# An antibody Fv against a Pseudomonas DUF2846 protein

The target was a DUF2846 domain-containing protein from Pseudomonas.

Target sequence: MKSIPALLLMLLLAGCGHTSSSQPYFEPPAPPQGKALVYMMRTQVIQGSFYDSVFSINDSAVVGLNDKTYSWVLVSPGLHKVSAGPRPHPRNVFLTLSVEPGKEYFVEYTQEYAAEMVRVRDAKDGKAMVKGYSYIPVK

Starting Fv: VH: QVQLQESGPGLVKPSQTLSLTCSFSGFSLDRIEVAVGWIRQPSGKGLEWLAHIKLYDKKNYNPSLKSRLTISKDTSKNQVSLKITSVTAADTAVYFCARLIISKYKFDSWGQGTLVTVSS VL: DIQMTQSTSSLSASVGDRVTITCRASQSINDYLNWYQQKPGKAVKLLIYWADYLESGVPSRFSGSGSGTDYTLTISSLQQEDFATYFCQQHYSLPFTFGQGTKLEIK

Here is the predicted structure of the unmutated complex.
């Protein structure tokens, strides 16, 4: 039996509901010893939905997220600046995240009443939310 | 070092398809912070945004023209193309391509434009 | 669609003058506004983004201000090379829209 054509495999993936817009939910690997996971996620926004929320860690751009998408990176323990959105420094929205080894952190970008914000979500709630989101690979 | 250059047919007959190509250098469309867009300017008139395309083939079109527009990219050639179907004299304009910095939503580098005339 | 209005289509001034160019949006756009300079035969040049951020390489005599629906581009001391048409552009919602332009001419 010959291998399944790539087109047929693509059609099977397209039938998976919540993953139809980009990639299926992807469970990240457990963090290596001394590292932590930082999830980045974006909710559906009312205004400016056509903007990507470009997330940056310590002012280095990591990923652009659109409505109901997420990604993740491994970081070392310590303080990290997490910023998102189109406004330039110093008016971009950001927070400082204190990272402990082996932990998972969920940083959400949203826009409410035309105001951009980033916030840390409780890990249980954040994990449940991203399982319903589409995965965007970090470049 | 960022440069963009438009190329097009110069003259197109009514009802035909107008095809434009933007060739660029000094950046790549495989980066999360950039896109390429098309803006046009009819003679003596203002600027009109048409479309832009970014990483993962994400696209946005001007709704007033959406049924006639197709934007596409060839990342390996550093090119972005625009097609406009069923052209009329109202599509006569100078056509610009420009780099859009997604994180700040600014068109920071523009080509010099190419004139397209729709005439019998 | 958000309409951008530049009520002055042409403005005359002398080298050294302080010049202001205004732009009004048909609804509040929360500083989602850029300013561009266009000269005949040349590529359009970005001057100001997000209402008041100066683009790298643009002379500091250019500045932006305003909020809500009303925005202003200011040239603090006009130079010979500033003869051009100036456009505002909103990026609050799609479609992106531009003002009709203000042509700055030397007296």
């Amino acid at each position: 039996m010959k291998s399944i054509p790539a087109l047929l495999l693509m059609l099977l993936l397209a039938g998976c509901g919540h993953t139809s817009s980009s990639q299926p939910y992807f469970e990240p690997p457990a963090p290596p010893q001394g590292k932590a996971l930082v999830y980045m996620m974006r909710t559906q926004v009312i205004q400016g939905s056509f903007y990507d929320s470009v997330f940056s860690i310590n002012d280095s751009a990591v990923v652009g997220l659109n409505d109901k998408t997420y990604s993740w990176v491994l970081v070392s323990p310590g303080l990290h600046k997490v910023s998102a959105g189109p406004r330039p420094h110093p008016r971009n929205v950001f927070l400082t995240l204190s990272v402990e080894p082996g932990k998972e952190y969920f940083v959400e970008y949203t826009q409410e009443y035309a105001a951009e914000m980033v916030r840390v979500r409780d890990a249980k709630d954040g994990k449940a939310m991203v399982k319903g989101y589409s995965y965007i690979p970090v470049k | 070092q960022v440069q963009l250059q438009e190329s097009g047919p110069g003259l197109v007959k009514p009802s035909q398809t107008l095809s434009l190509t933007c060739s660029f250098s000094g950046f790549s469309l495989d980066r999360i912070e950039v896109a390429v867009g098309w803006i046009r300017q009819p003679s003596g008139k203002g600027l009109e945004w048409l479309a832009h395309i970014k990483l993962y083939d994400k696209k946005n079109y001007n709704p007033s023209l959406k049924s006639r527009l197709t934007i596409s990219k060839d990342t390996s050639k550093n090119q972005v193309s625009l097609k406009i179907t069923s052209v009329t004299a109202a599509d006569t304009a100078v056509y610009f391509c420009a780099r859009l910095i997604i994180s700040k939503y600014k068109f920071d580098s523009w080509g010099q434009g190419t004139l397209v005339t729709v005439s019998s | 669609d958000i309409q951008m209005t530049q009520s002055t289509s042409s403005l005359s001034a002398s080298v050294g003058d302080r010049v202001t160019i205004t732009c009004r949006a048909s609804q509040s756009i929360n500083d989602y506004l850029n300013w561009y300079q266009q000269k005949p035969g040349k590529a359009v040049k970005l001057l100001i983004y997000w209402a008041d951020y100066l683009e790298s390489g643009v002379p500091s005599r250019f500045s932006g201000s305003g909020s809500g629906t009303d925005y202003t581009l200011t040239i603090s001391s006009l130079q010979q090379e500033d003869f051009a048409t100036y456009f505002c552009q909103q990026h609050y919602s799609l479609p992106f829209t531009f003002g009709q332009g203000t042509k700055l001419e030397i007296k």

All structures and changes in binding described here were computed, and none was checked by measurement.

## CDR-H2 and the target's Phe50–Asp52 loop

The first variant combined H:p.Asn60Pro with L:p.His91Phe (H: and L: mark the binder's heavy and light chains, each numbered sequentially; target residues have no prefix). H:Asn60 had only grazed Phe50, while L:His91, in CDR-L3, had made a backbone hydrogen bond to Tyr51. The predicted interaction with the target suffered, and the starting design remained the incumbent. The variant could not be placed reliably, so there were no new contacts to read. Proline may have strained CDR-H2, or phenylalanine may have suited the histidine's polar site poorly.

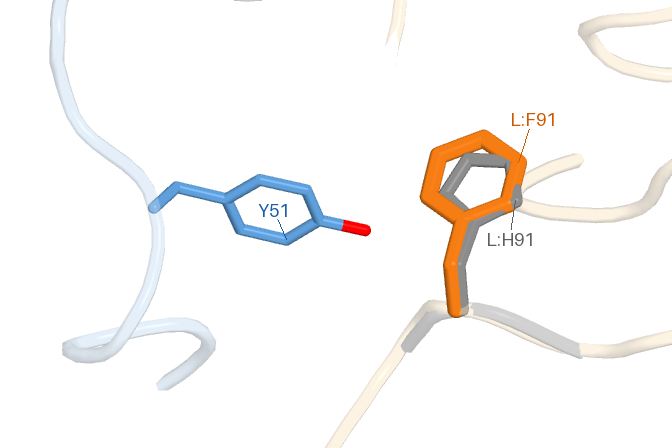
L:p.His91Phe beside Tyr51, laid onto the earlier design's pose, with the old side chain gray, the new one orange and the target blue. Dashes in these pictures mark polar contacts in a single prediction; the text goes by what most predictions agree on, which may be fewer bonds.

H:p.Asp30Glu came with H:p.Lys54Arg. H:Asp30 had no consistent partner, whereas H:Lys54 had hydrogen-bonded to the Phe50 backbone and formed a salt bridge with Asp52. For this binder, the pair was predicted to hinder binding, and it was dropped. The model settled on no trustworthy arrangement. Both substitutions preserved charge, which suggested a problem of shape, perhaps a broad guanidinium failing to fit where lysine's compact amine had sat.

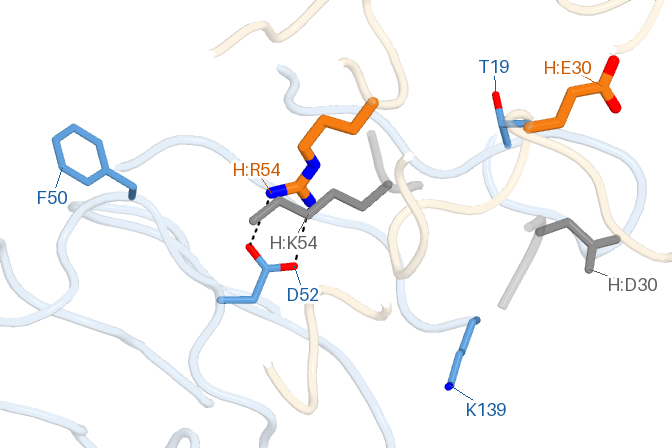
H:p.Lys54Arg and H:p.Asp30Glu, with target residues Phe50, Asp52 and Lys139.

H:p.Lys58Arg changed a CDR-H2 lysine that had just brushed Asn66. Modelled in complex with the target, this variant was seemingly a far stronger binder, and it became the incumbent. H:Arg58 formed a salt bridge with Asp52, and elsewhere H:Glu33 settled against Ala61 and H:Leu55 against Lys139. Arginine's reach and its flat array of hydrogen-bond donors probably suited that carboxylate better from this position, and may have helped seat the neighbouring loops.

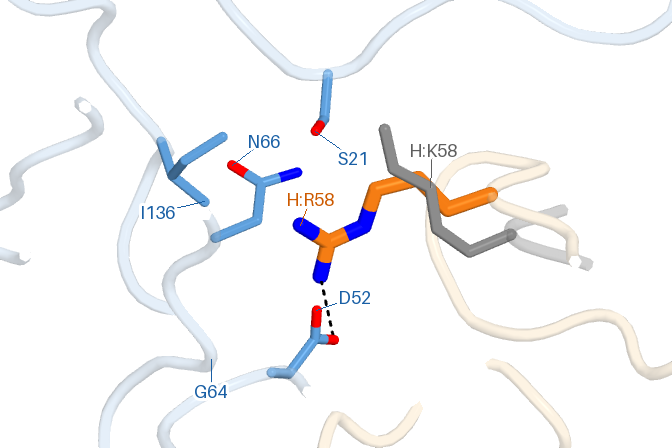
H:p.Lys58Arg among target residues Asp52, Gly64, Asn66 and Ile136.

Next door, H:p.Asp57Asn removed the charge from a residue in glancing contact with His18 and Thr19. The resulting complex was predicted to be about as tight as the incumbent's, and the substitution was not kept. The asparagine still skimmed Thr19. So marginal a contact presumably made little distinction between an acid and its amide.

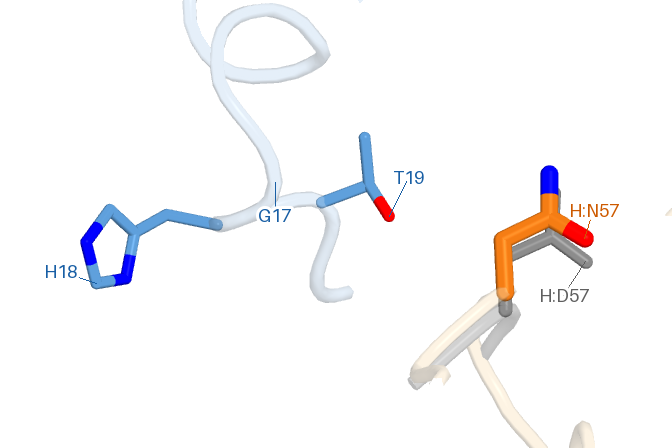
H:p.Asp57Asn beside target residues Gly17, His18 and Thr19.

## The light chain along Pro86–Pro88

L:p.Tyr49Phe and L:p.Trp50Val altered adjacent aromatics. The framework residue L:Tyr49 had rested on Pro88, and L:Trp50, in CDR-L2, had lain across Pro86, Arg87 and Pro88. With these substitutions, the modelled association seemed to deteriorate sharply, and the incumbent stood. Both new residues touched Pro88, but valine reached neither Pro86 nor Arg87. L:Tyr53 also lost its hydrogen bond to the Pro88 backbone, although H:Tyr56 gained one to the backbone of Pro137. Prolines stack well on aromatic faces, so losing the indole was the likelier cause, though the two changes were not separated.

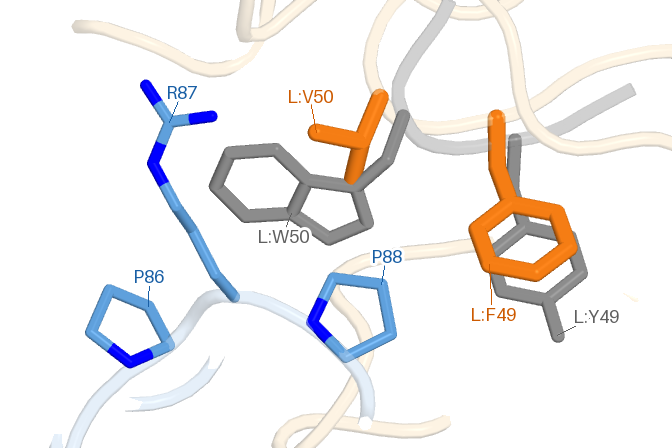
L:p.Trp50Val and L:p.Tyr49Phe against target residues Pro86, Arg87 and Pro88.

In CDR-L1, L:p.Tyr32Arg replaced a ring that had leaned on Tyr51. This binder was expected to bind about as avidly as the incumbent, which stayed in place. The arginine kept the contact with Tyr51 and added a hydrogen bond to it, while L:Asp31 gained a salt bridge with Arg87. However, L:Arg32 itself lay close to Arg87, and repulsion between the positive charges may have cancelled those gains.

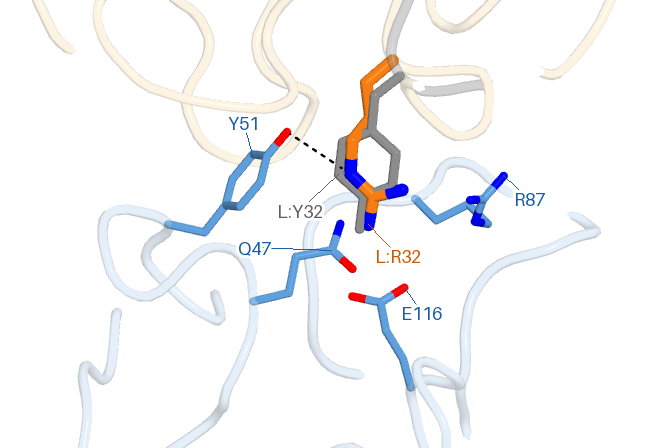
L:p.Tyr32Arg with target residues Gln47, Tyr51, Arg87 and Glu116.

## Both chains around Tyr51 and Asp52

H:p.Tyr56Leu was paired with H:p.Arg58Tyr. In the incumbent, H:Tyr56 lay against Ser21 and Lys139, and H:Arg58 was salt-bridged to Asp52. The computed interaction suffered badly, and neither substitution was retained. No dependable binding geometry emerged. Tyrosine could not have supplied the positive charge facing Asp52, a plausible reason for the decline, but removing the ring of H:Tyr56 may also have contributed.

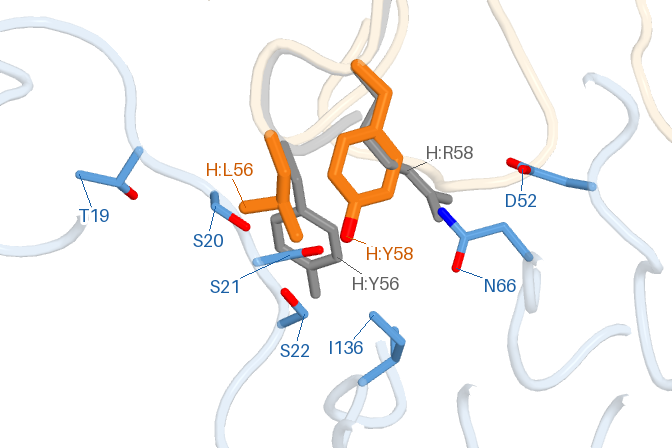
H:p.Arg58Tyr and H:p.Tyr56Leu laid onto the earlier design's pose, near target residues Ser21, Asp52, Asn66 and Ile136.

Another variant joined H:p.Ile32Val to L:p.His91Leu. H:Ile32, in CDR-H1, had covered the strand residues Ala61, Val62 and Val63, along with Lys139. L:His91 had hydrogen-bonded to Tyr51 through both backbone and side chain. The combination was predicted to hinder binding severely and was set aside. Its placement on the target was too uncertain to interpret. Valine merely shortened a hydrophobic side chain, whereas leucine removed the imidazole's capacity for hydrogen bonding, as phenylalanine had earlier. Suspicion therefore fell on the loss of L:His91, without proof.

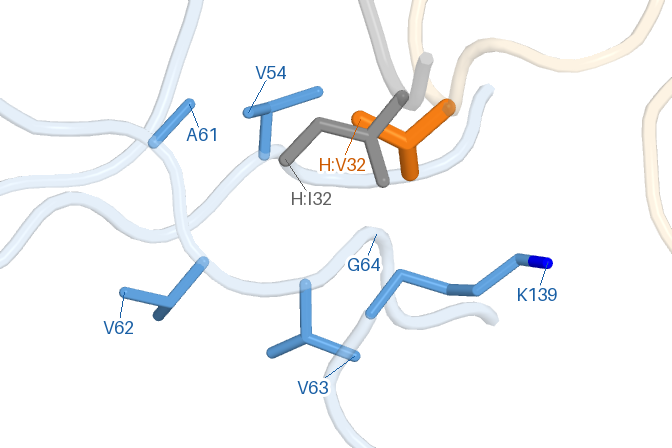
H:p.Ile32Val beside target residues Ala61, Val62, Val63 and Lys139.

L:p.Asn30Asp was then tried together with L:p.Tyr32Arg. L:Asn30 had made a backbone hydrogen bond to Arg87, and L:Tyr32 had sat against Tyr51. In the modelled complex this variant was seemingly a stronger binder, and both substitutions passed into the new incumbent. L:Asp30 kept the backbone bond and added a salt bridge to Arg87, while L:Arg32 lay on Tyr51, still near Arg87. H:Tyr56 also gained contact with Ile136 and Pro137, including a hydrogen bond to the latter's backbone. Since L:p.Tyr32Arg alone had been neutral, the aspartate probably made the difference, pairing with Arg87 and perhaps easing the repulsion between the arginines. It was not tested without L:Arg32.

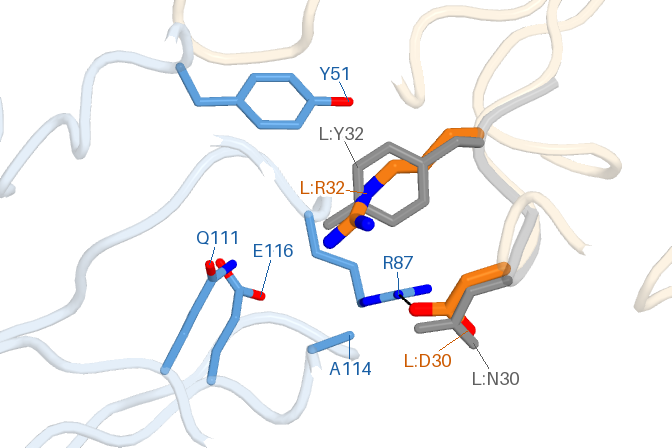
L:p.Tyr32Arg and L:p.Asn30Asp with target residues Tyr51, Arg87 and Glu116.

H:p.Arg58Lys and L:p.Tyr92Asn replaced the arginine paired with Asp52 and a CDR-L3 ring that had rested on Gln47. The predicted complex was likely much looser than the incumbent's, and the variant was discarded. L:Asn92 lost Gln47 and made only faint contact with Phe50 and Tyr51. H:Lys58 did bridge to Asp52 this time, so that salt bridge alone was apparently not enough. The earlier comparison had favored arginine over lysine here, but the missing tyrosine could have added to the cost.

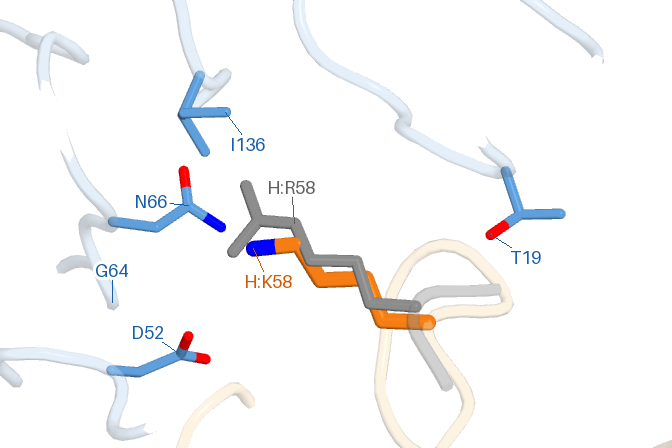
H:p.Arg58Lys among target residues Asp52, Gly64, Asn66 and Ile136.

H:p.Lys59Thr accompanied L:p.Leu94Tyr. H:Lys59 had scarcely reached His18, while L:Leu94 had nestled against Phe50. With this pair, the computed association seemed to deteriorate, so the incumbent was unchanged. H:Thr59 remained at the fringe of His18, and L:Tyr94 touched both Phe50 and Tyr51. Hydrogen bonds appeared from H:Tyr56 to the Val138 backbone and from H:Arg58 to the Gly64 backbone, as did a salt bridge between L:Arg32 and Glu116. Against that, L:His91 lost its hydrogen bonding to Tyr51, and H:Tyr105 came away from Phe50. The bulkier ring may have disturbed central contacts that were worth more than the additions.

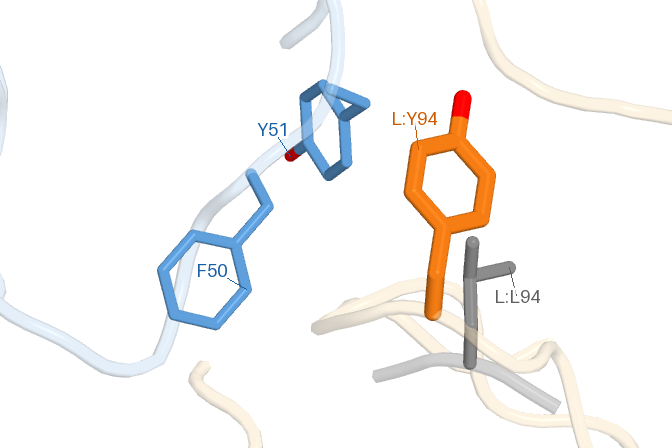
L:p.Leu94Tyr beside target residues Phe50 and Tyr51.

## The Ala61–Gly64 strand and its surroundings

H:p.Ile32Val was next combined with H:p.Tyr61Phe. H:Ile32 had touched Ala61, Val62, Val63 and Lys139, and H:Tyr61 had made no lasting contact with the target. This binder was expected to bind more avidly than the incumbent, and it took over with both substitutions. Valine kept the same partners, and H:Phe61 likewise stayed clear of the target. Elsewhere, L:Trp50 gained a hydrogen bond to the Pro86 backbone and H:Glu33 left Ala61. These contacts did not readily explain the gain or assign it to either substitution.

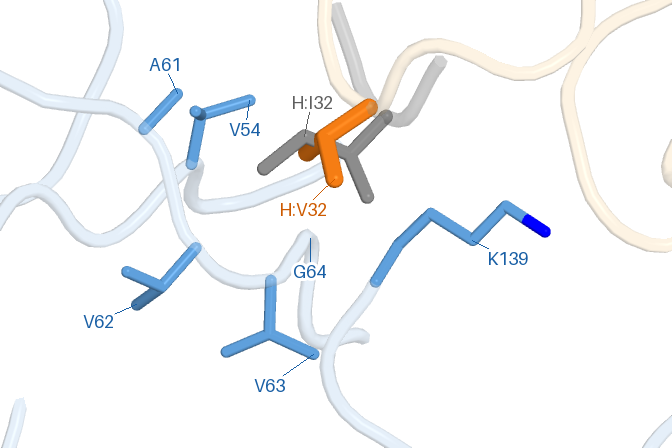
H:p.Ile32Val against the target's Ala61–Gly64 strand, with Val54 and Lys139.

H:p.Arg58His and L:p.Leu94Met changed, respectively, a salt-bridge partner of Asp52 and a hydrophobic neighbour of Phe50. The predicted interaction suffered greatly, and the pair was rejected. The model gave no credible docking. Histidine, shorter than arginine and mostly uncharged, was probably a poor partner for Asp52, although the flexible methionine may have shared the blame.

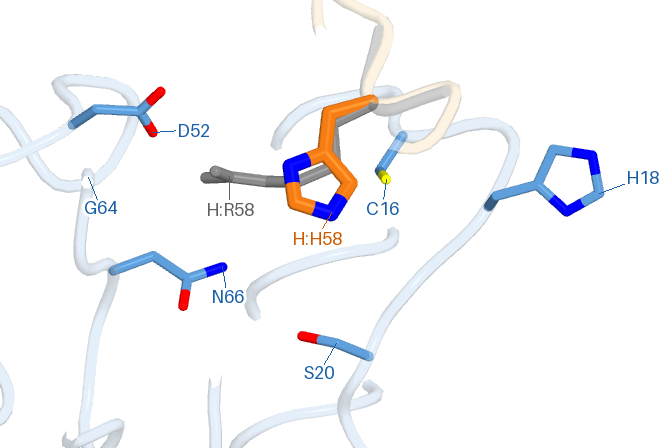
H:p.Arg58His laid onto the earlier design's pose, near target residues Asp52, Gly64 and Asn66.

## The heavy chain near Pro88, His18 and Lys139

H:p.Lys59Thr was also paired with H:p.Lys104Tyr. H:Lys59 now had no regular target partner, and H:Lys104, in CDR-H3, lay against Pro88. For this binder, the substitutions were predicted to be roughly binding-neutral, and neither was carried forward. The threonine stayed out of contact, while H:Tyr104 covered Arg87 as well as Pro88. Its neighbour H:Ser103 lost touch with Val54, so the loop may simply have traded one contact for another.

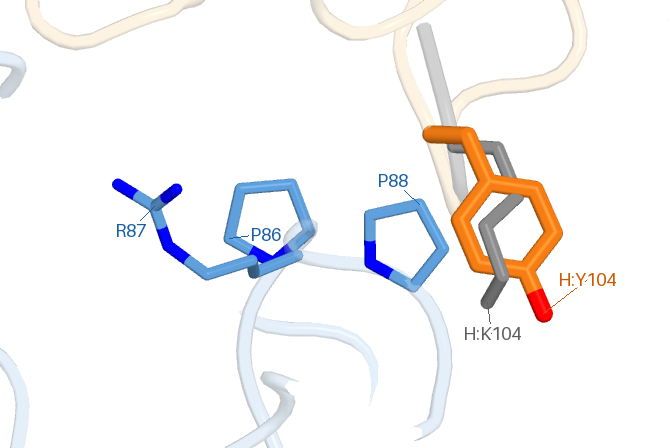
H:p.Lys104Tyr with target residues Pro86, Arg87 and Pro88.

H:p.Asp30Glu and H:p.Asp57Gln replaced aspartates that, in this incumbent, touched Lys139 and His18 respectively. Modelled with the target, the variant was seemingly no different as a binder and was not adopted. H:Glu30 added a salt bridge to Lys139, but H:Gln57 drifted from His18 and L:Tyr53 stopped packing against His89. An ion pair exposed to water often yields little, and the small losses may have offset this one. The tolerance of H:Glu30 also hinted that H:p.Lys54Arg had been the costly half of their earlier pairing.

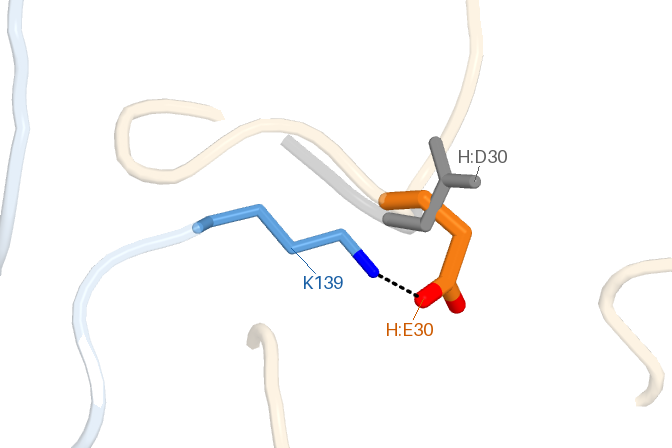
H:p.Asp30Glu beside target residue Lys139.

H:p.Phe61Tyr restored a hydroxyl at a position without stable target contact, and H:p.Lys104Glu reversed the charge of the residue lying on Pro88. The computed complex was likely no tighter or looser than the incumbent's, so the incumbent was kept. H:Tyr61 found no partner, H:Glu104 only skirted Pro86 and Pro88, and L:Tyr53 picked up Pro90. With lysine, tyrosine and glutamate faring alike, H:Lys104 appeared dispensable. The result also pointed tentatively to H:Val32 as the source of the earlier gain, though opposing effects could have cancelled here.

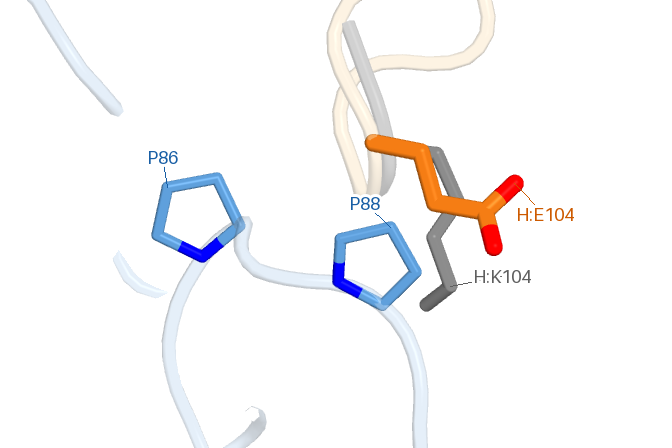
H:p.Lys104Glu near target residues Pro86 and Pro88.

## The interface as a whole

The best design carried H:p.Ile32Val, H:p.Lys58Arg, H:p.Tyr61Phe, L:p.Asn30Asp and L:p.Tyr32Arg. It was predicted to bind far better than the start, and its interface was modelled with confidence.

Its sequence: VH: QVQLQESGPGLVKPSQTLSLTCSFSGFSLDRVEVAVGWIRQPSGKGLEWLAHIKLYDRKNFNPSLKSRLTISKDTSKNQVSLKITSVTAADTAVYFCARLIISKYKFDSWGQGTLVTVSS VL: DIQMTQSTSSLSASVGDRVTITCRASQSIDDRLNWYQQKPGKAVKLLIYWADYLESGVPSRFSGSGSGTDYTLTISSLQQEDFATYFCQQHYSLPFTFGQGTKLEIK

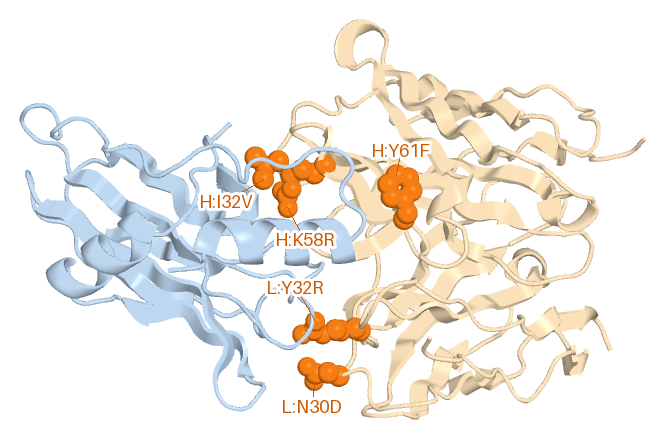
The whole final complex, with the target pale blue, the binder pale orange and the side chains that differ from the start as orange spheres.

The predictions favored a binder that held two target loops. On the Phe50–Asp52 loop, they preferred positive charges of particular shapes facing Asp52: most clearly H:Arg58, since every variant replacing it with lysine, tyrosine or histidine fell far behind, and probably H:Lys54. Beside these, they favored the hydrogen-bonding L:His91 at Tyr51 and the moderately sized, hydrophobic L:Leu94 at Phe50, with the aromatic L:Tyr92 on nearby Gln47. On the Pro86–Arg91 loop, they favored broad aromatic surfaces against the prolines, notably L:Trp50, and an acid, L:Asp30, at Arg87. L:Tyr53 and the acidic L:Asp52 engaged Arg91 but were never varied. A small hydrophobic residue, H:Val32, suited the Ala61–Val63 strand.

H:Asp30, H:Asp57, H:Lys59 and H:Lys104 appeared to tolerate change without rewarding it. Although most of the evidence came from paired substitutions, the predictions argued against replacing H:Arg58, shrinking L:Trp50 or L:Tyr92, making L:His91 nonpolar, or adding bulk at H:Lys54 or L:Leu94.